# Minibinder substitutions against 8-oxo-dGTP diphosphatase

The target is 8-oxo-dGTP diphosphatase from Bacillales.

Target sequence: MKRVDVAYVLLLDEQGKNVLMVKNKGEGPSYYTLPGGAVEKGETLEEAAIREVKEETGLEVQIDGIFTVSEAFFKERGHHAIFFTFNGKIIGGEITISFPEEIEEITWMNAQAAEKYIHLSSGFEGLIKSKTTVPYILRKAGRPESY

Starting binder: MPRMSRSEKFRRARERVERFRAAVRANAPYDEVRSAFLDAMDFYADQLDDKGDGYLDDLFDRFVRRKERAAQ

A model of the two together, with the target as the first chain:
Amino acid sequence: MKRVDVAYVLLLDEQGKNVLMVKNKGEGPSYYTLPGGAVEKGETLEEAAIREVKEETGLEVQIDGIFTVSEAFFKERGHHAIFFTFNGKIIGGEITISFPEEIEEITWMNAQAAEKYIHLSSGFEGLIKSKTTVPYILRKAGRPESY
Amino acid sequence: MPRMSRSEKFRRARERVERFRAAVRANAPYDEVRSAFLDAMDFYADQLDDKGDGYLDDLFDRFVRRKERAAQ
């Protein structure tokens, strides 16, 4: 079973009511997800999250902890996927579709509507309202850096 | 060394998906359909982001169930 790490970012509008969603041209019919994608070799989870949001939406974001972690087993493809969804904040950029072969639409969607596409357990809207977060910490390995 | 653009990688992935879908529509032998499914999956996993939407997995599962019913 191949492990696949996926980084998503939860981006809310100013009112905290709408979620930024990406309509993907994926394997079959177009489908909505949070902005994000597979972690590449040599990336941290945070680096992948920021890169994917920039690539897919044109937005620059800052990560503010973990919203949820979920997992799925894709039996026939032989994947064990771990999904890391970060809380994020937009700090720059403008919405732009750079890869129209992959991204059909970028839209703001209320939490109830978004829940239908994200395949999380019920309670997504409640989790958003509670501002659920877990610290994301990148541990440094090796010796402390000198000045 | 030939480098594929991201758009070309995605176009080739869609071609493999369509070959798999065509094999399902034709009710091809199990081994042929499974080979086409895995071929499409490998290309996405190796060449493109895997967001885990499960569309191809679901389509293959439905095909398998259909073959099982026909064999009873």

All structures here are computed, so every effect on binding is a prediction rather than a measurement.

## Step 1: L48F, Y55F, D61M

Binder Y55 rests against target E27, G28 and P29, while L48 and D61 have no lasting partners. What do two phenylalanines and a methionine do here?

Result: Predicted affinity decreases, and the starting design remains the incumbent. The variant has no reliable placement on the target, so its contacts cannot explain the loss.

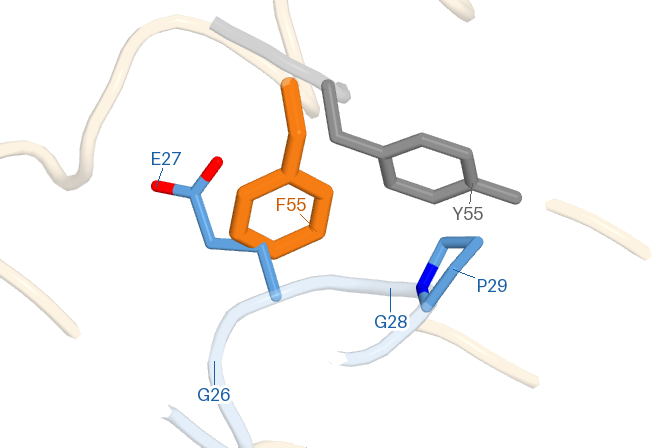
Y55F is overlaid on the earlier pose near target E27, G28 and P29, with the old side chain gray, the new one orange and target residues blue. These views use one predicted model apiece and draw its polar contacts as dashes; the text counts only contacts that most of the models share.

## Step 2: S7K, D50E, D57M

Binder S7 grazes target E101, and D50 and D57 both form salt bridges with target R77. D57 also lies against target F74 and near E27. How does replacing all three fare?

Result: The predicted effect is negative, and the binding geometry is uncertain. Altering both acidic partners of target R77 may contribute.

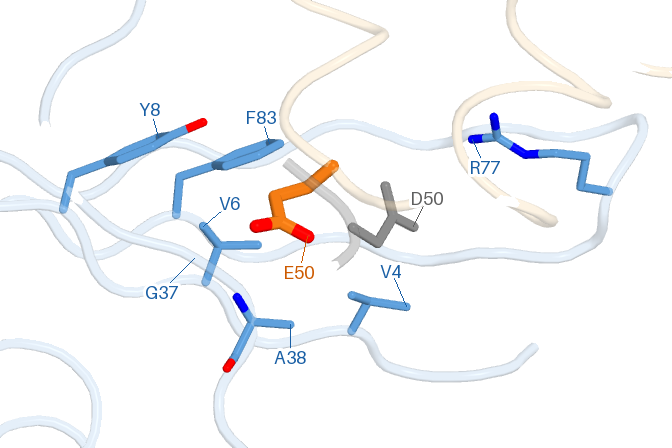
D50E is shown with target V4, V6, R77 and F83.

## Step 3: L38V, L56F

Binder L38 brushes target E76, and L56 sits against target E27. What if the first leucine shrinks and the second becomes aromatic?

Result: The variant is predicted to bind more weakly, with no dependable pose. Both positions stay hydrophobic, so shape may be the problem.

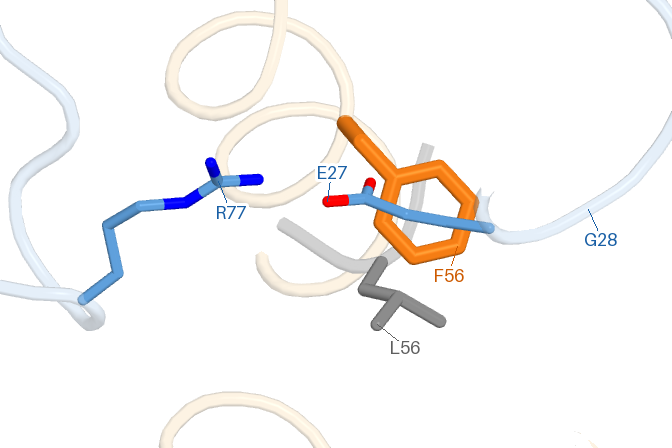
L56F is overlaid on the earlier pose beside target E27, G28 and R77.

## Step 4: R6K, G52W

Binder R6 lies against target F99 and forms a salt bridge with E102; loop residue G52 just reaches target F74. What follows from lysine and tryptophan in their places?

Result: The pair is predicted to destabilize the complex, and no clear pose emerges. Lysine keeps the charge, making tryptophan's bulk the likelier cause, though neither is tested alone.

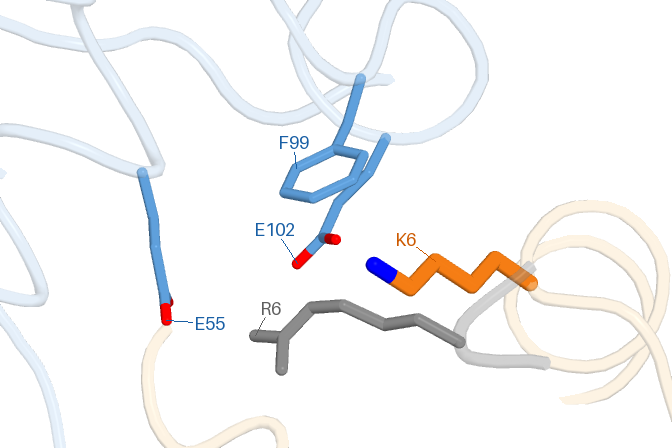
R6K appears with target E55, F99 and E102.

## Step 5: K51Y, G52V

Binder K51 hydrogen-bonds with target Y8, N24, T33 and G36, touches G37 and pairs with E56. Its neighbour G52 skims target F74. How does the loop respond to tyrosine and valine?

Result: Predicted affinity decreases, and the binder's placement is unresolved. Branched valine may restrict the loop, although its effect cannot be separated from the tyrosine's.

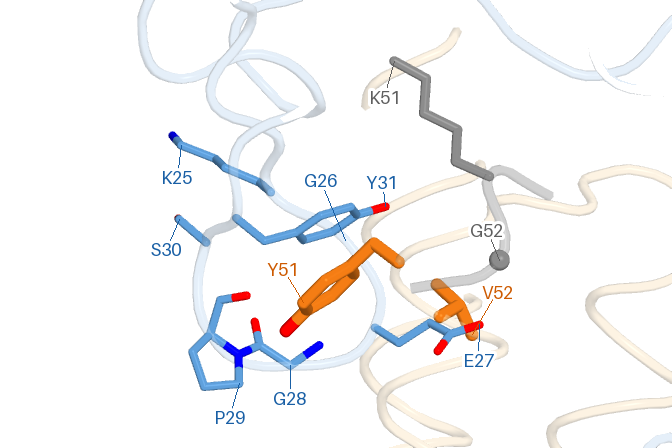
K51Y and G52V are overlaid on the earlier pose along target K25 through Y31.

## Step 6: R14K, D50P, D61R

Binder R14 hydrogen-bonds to the backbone of target E101, D50 pairs with target R77, and D61 has no regular partner. What happens with lysine, proline and arginine?

Result: Predicted affinity increases greatly, and this variant becomes the incumbent. Binder K14 and R21 gain salt bridges to target E27, R61 gains one to target E76, and P50 lightly meets target V6 and F83. Binder Y44 loses target E27, and K51 loses target N24. Removing two acids may suit this glutamate-rich surface, and proline may stiffen the loop, but no substitution can be credited alone.

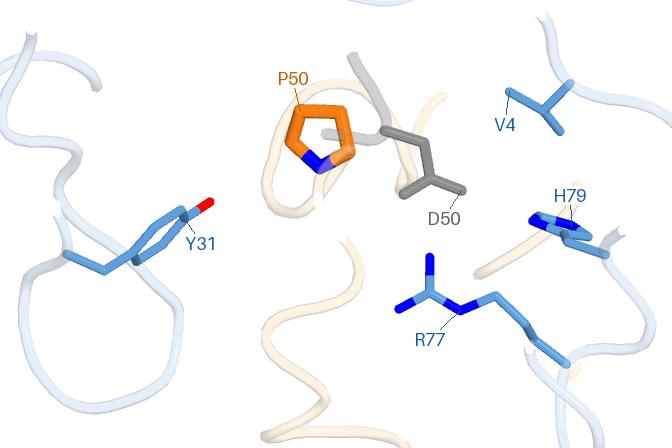
D50P is shown among target V4, Y31, R77 and H79.

## Step 7: R6Q, F10S

Binder R6 now forms salt bridges with target E52, E55, E56 and E102, while F10 leans on target E101 and E102. What do neutral, polar replacements do?

Result: The predicted effect is strongly negative, with no trustworthy pose. Losing both a charge and an aromatic surface probably loosens the binder's first helix.

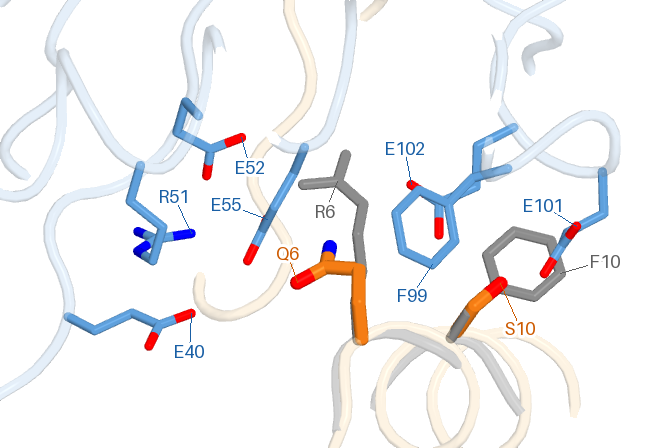
R6Q and F10S are overlaid on the earlier pose near target E52, E55, F99 and E102.

## Step 8: D46W, G52L

Binder D46 only brushes target A38, and G52 has marginal contact with target F74 and R77. How do large hydrophobic side chains fare at these sites?

Result: This variant is predicted to bind much more weakly and cannot be placed reliably. As with tryptophan and valine earlier, crowding at binder position 52 is plausible, though W46 may also matter.

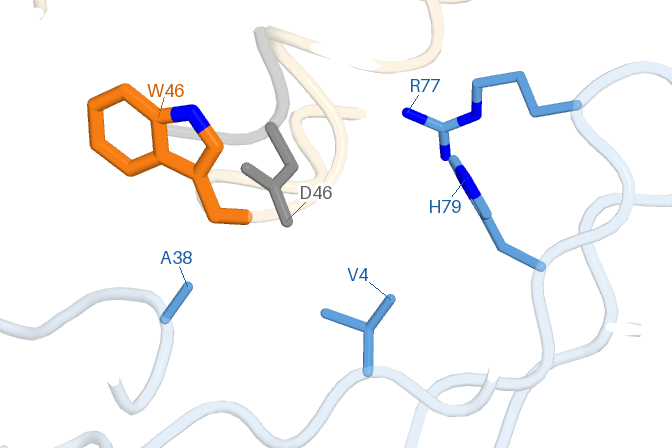
D46W appears with target V4, A38, R77 and H79.

## Step 9: M41L, Q47K, D57N

Binder M41 rests on target R77, D57 pairs with that same arginine, and Q47 grazes target A38 and E40. What comes of leucine at 41, lysine at 47 and asparagine at 57?

Result: Predicted affinity decreases sharply, leaving the pose undefined. Disturbing both the packing and the charge pairing around target R77 may be responsible.

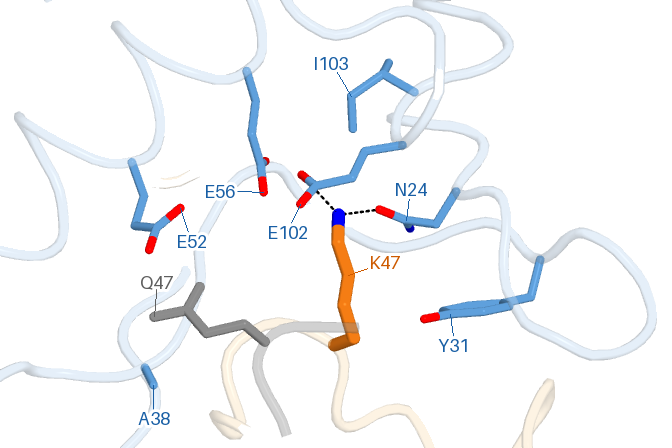
Q47K is shown with target A38, E52, E56 and E102.

## Step 10: R6L, F10R, D57E

Binder R6 engages the target's glutamate cluster, F10 contacts target E101 and E102, and D57 pairs with target R77. What if the positive charge moves to position 10 and the acid lengthens?

Result: The substitutions are predicted to destabilize the complex severely, and no convincing pose remains. Arginine one helical turn away may be unable to replace the charge at position 6.

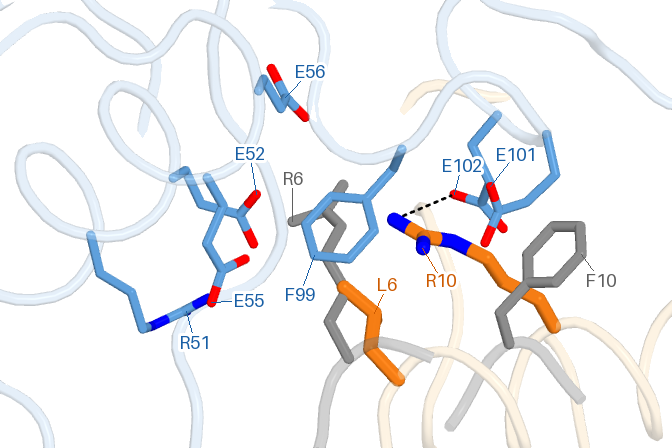
R6L and F10R appear with target E52, E55, E56, F99 and E102.

## Step 11: D42Q, R61M

Binder D42 lightly touches target K2, and R61 forms a salt bridge with target E76. What does neutralizing both do?

Result: The predicted effect is negative. Q42 only skims target K2 and H79, while M61 lies against target E76 without pairing charges. The missing salt bridge is a likely cost, though it is not isolated.

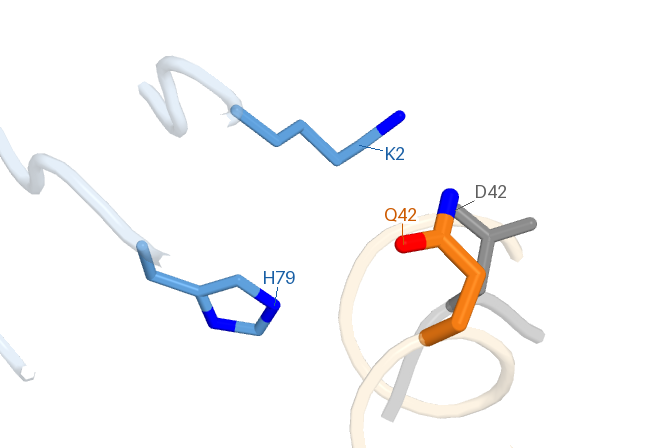
D42Q is shown beside target K2 and H79.

## Step 12: R6K, K51L

Binder R6 pairs with target E52, E55, E56 and E102 and rests on F99. Binder K51 contacts target Y8 and hydrogen-bonds to T33. How do lysine at 6 and leucine at 51 compare?

Result: The variant is predicted to bind more tightly and becomes the incumbent. K6 keeps those partners except target E102, which now pairs with binder K14. L51 meets target E27 and hydrogen-bonds through its backbone to target R77, while binder F10 trades target E101 for F99. A repositioned loop may explain the gain, and lysine's acceptability here points toward G52W as the problem in step 4.

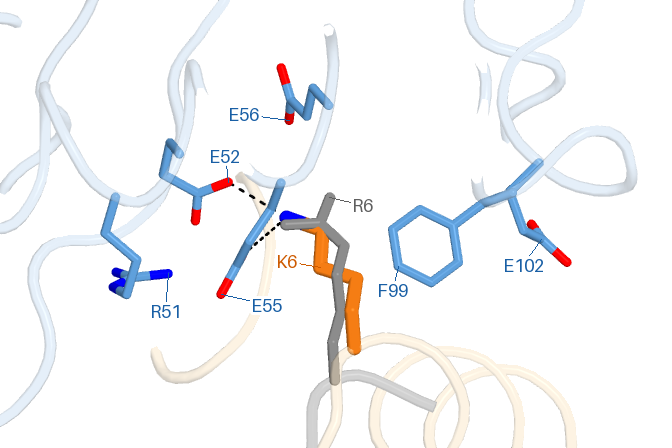
R6K appears among target R51, E52, E55, E56, F99 and E102.

## Step 13: R21K, L48F, Y55D

Binder R21 hydrogen-bonds to the backbone of target E27, L48 shares a backbone hydrogen bond with target A38, and Y55 covers target G28. What follows from lysine, phenylalanine and aspartate?

Result: Predicted affinity decreases steeply, with no settled pose. D55 may be repelled by target E27, but L48F also featured in the loss at step 1 and could contribute.

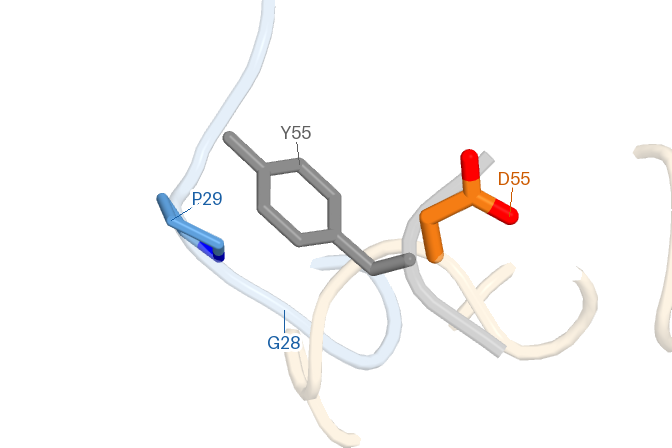
Y55D is overlaid on the earlier pose beside target G28 and P29.

## Step 14: D49G, G52A

Binder D49 hydrogen-bonds to target Y8 and touches G37, while G52 now lacks a consistent partner. What if one loop position loses its side chain and the other gains a methyl group?

Result: The predicted effect is positive, and both substitutions enter the incumbent. G49 merely brushes target G37 and A38, but A52 nestles against target Y31 and hydrogen-bonds to it through its backbone. Binder D53 gains a backbone hydrogen bond to target R77, and K14 gains contacts with target G26 and E27. Glycine may let the loop relax, while alanine perhaps fits where larger residues do not.

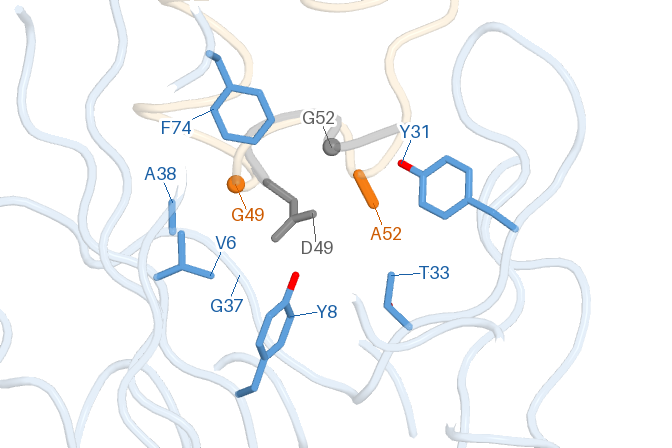
D49G and G52A are shown with target Y8, Y31, G37 and A38.

## Step 15: Y44N, D53F

Binder Y44 touches and hydrogen-bonds to target E27. Binder D53 lies against target Y31, its backbone bonded to target R77. What happens when one site loses a ring and the other gains one?

Result: The design is predicted to bind far more weakly, and its orientation is uncertain. Asparagine may be too short to reach target E27, and phenylalanine may crowd the loop.

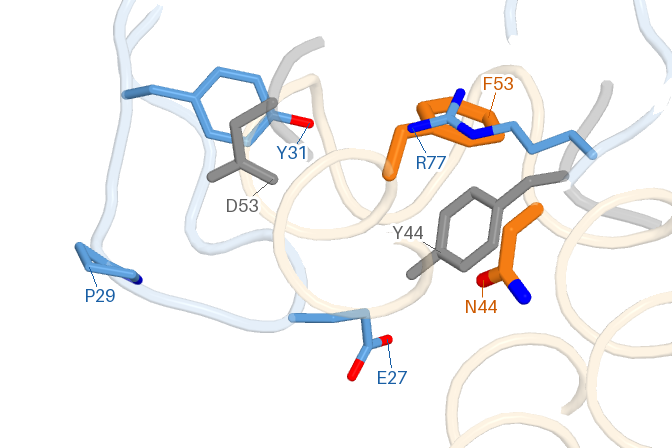
D53F and Y44N are overlaid on the earlier pose near target E27, P29, Y31 and R77.

## Step 16: P50M, L56K

Binder P50 sits on the hydrophobic patch of target V4, V6 and F83, and L56 contacts target E27. How do longer, flexible side chains fare?

Result: The pair is predicted to destabilize the complex greatly, and the model offers no secure placement. Losing proline's rigidity or leucine's packing could outweigh any attraction between K56 and target E27.

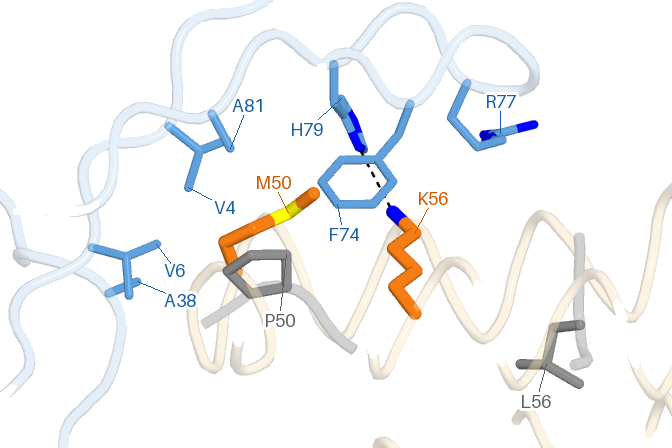
P50M and L56K appear with target V4, V6, F74 and R77.

## Step 17: F10M, Q47Y

Binder F10 presses against target F99 and E102, while Q47 just reaches target A38 and E40. What do methionine and tyrosine change?

Result: Predicted affinity decreases. M10 retains target E102 but loses F99, and Y47 makes only glancing contacts. Binder L48 loses its backbone bond to target A38, and Y55 loses target P29. Reduced aromatic packing and a disturbed backbone near position 47 are both plausible causes.

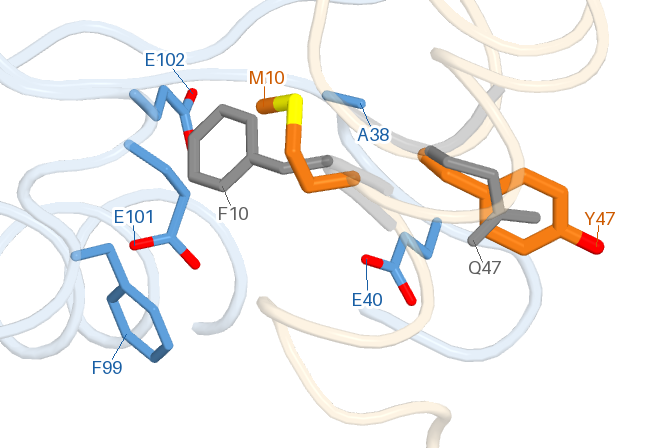
F10M and Q47Y are shown with target A38, E40, F99 and E102.

## Step 18: S7A, A26S, D57I

Binder S7 skims target F99, A26 has no persistent contact, and D57 forms a salt bridge with target R77 despite the nearby E76. What is the effect of alanine, serine and isoleucine?

Result: The predicted effect is strongly negative. A7 settles against target F99, but I57 scarcely meets target E76 and R77, and binder F37 loses both. Binder K14 also loses its bond to target G26. The broken salt bridge is the likeliest cause, consistent with the other variants that replace D57.

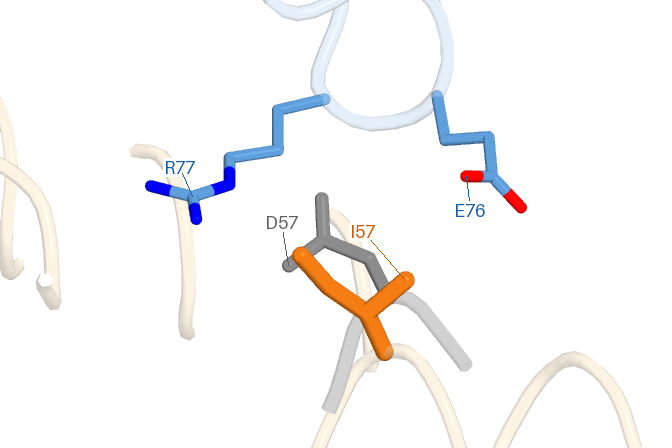
D57I appears beside target E76 and R77.

## Step 19: S7I, V17H

Binder S7 has slight contact with target F99, and V17 rests against target E27. What if both side chains grow?

Result: The variant is predicted to bind more weakly, so the incumbent stays. I7 lies against target F99 and H17 hydrogen-bonds to target E27, but binder K14 loses its contacts with target G26 and E27, including the salt bridge. Histidine may displace a more valuable partner.

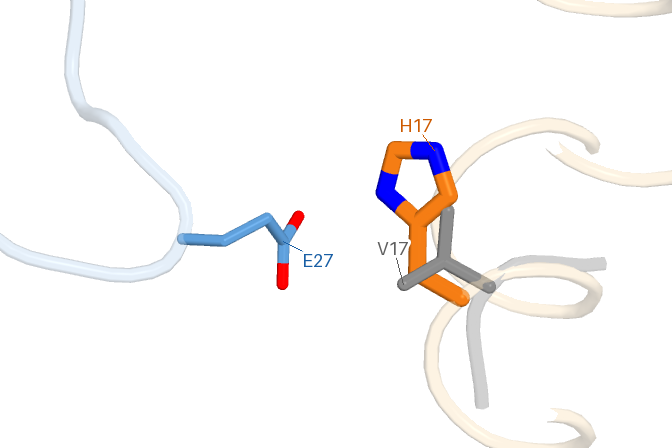
V17H is shown beside target E27.

## What this target wants from a binder

The best design is the incumbent from step 14, which carries R6K, R14K, D49G, D50P, K51L, G52A and D61R. It is predicted to bind much more tightly than the start, with a confidently modelled interface.

Final binder: MPRMSKSEKFRRAKERVERFRAAVRANAPYDEVRSAFLDAMDFYADQLGPLADGYLDDLFRRFVRRKERAAQ

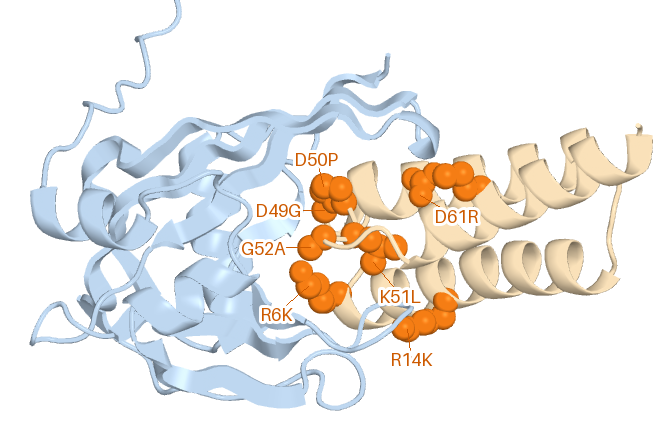
The whole final complex shows the target in pale blue and the binder in pale orange, with side chains that differ from the start as orange spheres.

Because every step combines substitutions, preferences at single positions are inferences. The predictions favor positive binder side chains facing the target's acids: lysine or arginine at 6 for target E52, E55 and E56, lysine at 14 for target E27 and E102, and arginine at 61 for target E76. Target R77 calls for the opposite charge, supplied by binder D57, with F37 and M41 packed alongside.

They also favor keeping the binder's aromatic and hydrophobic contacts: F10 against target F99, Y55 over target G28 and P29, and V17, Y44 and L56 around target E27. The preferred binder loop has glycine at 49, proline at 50 on target V4, V6 and F83, leucine at 51, and a small alanine at 52 against target Y31, with the loop's backbone supplying hydrogen bonds.

The predictions disfavor valine or bulkier residues at binder position 52, a neutral residue at 6, phenylalanine at 48 and replacement of D57. They also weigh against adding a contact at the expense of an existing salt bridge.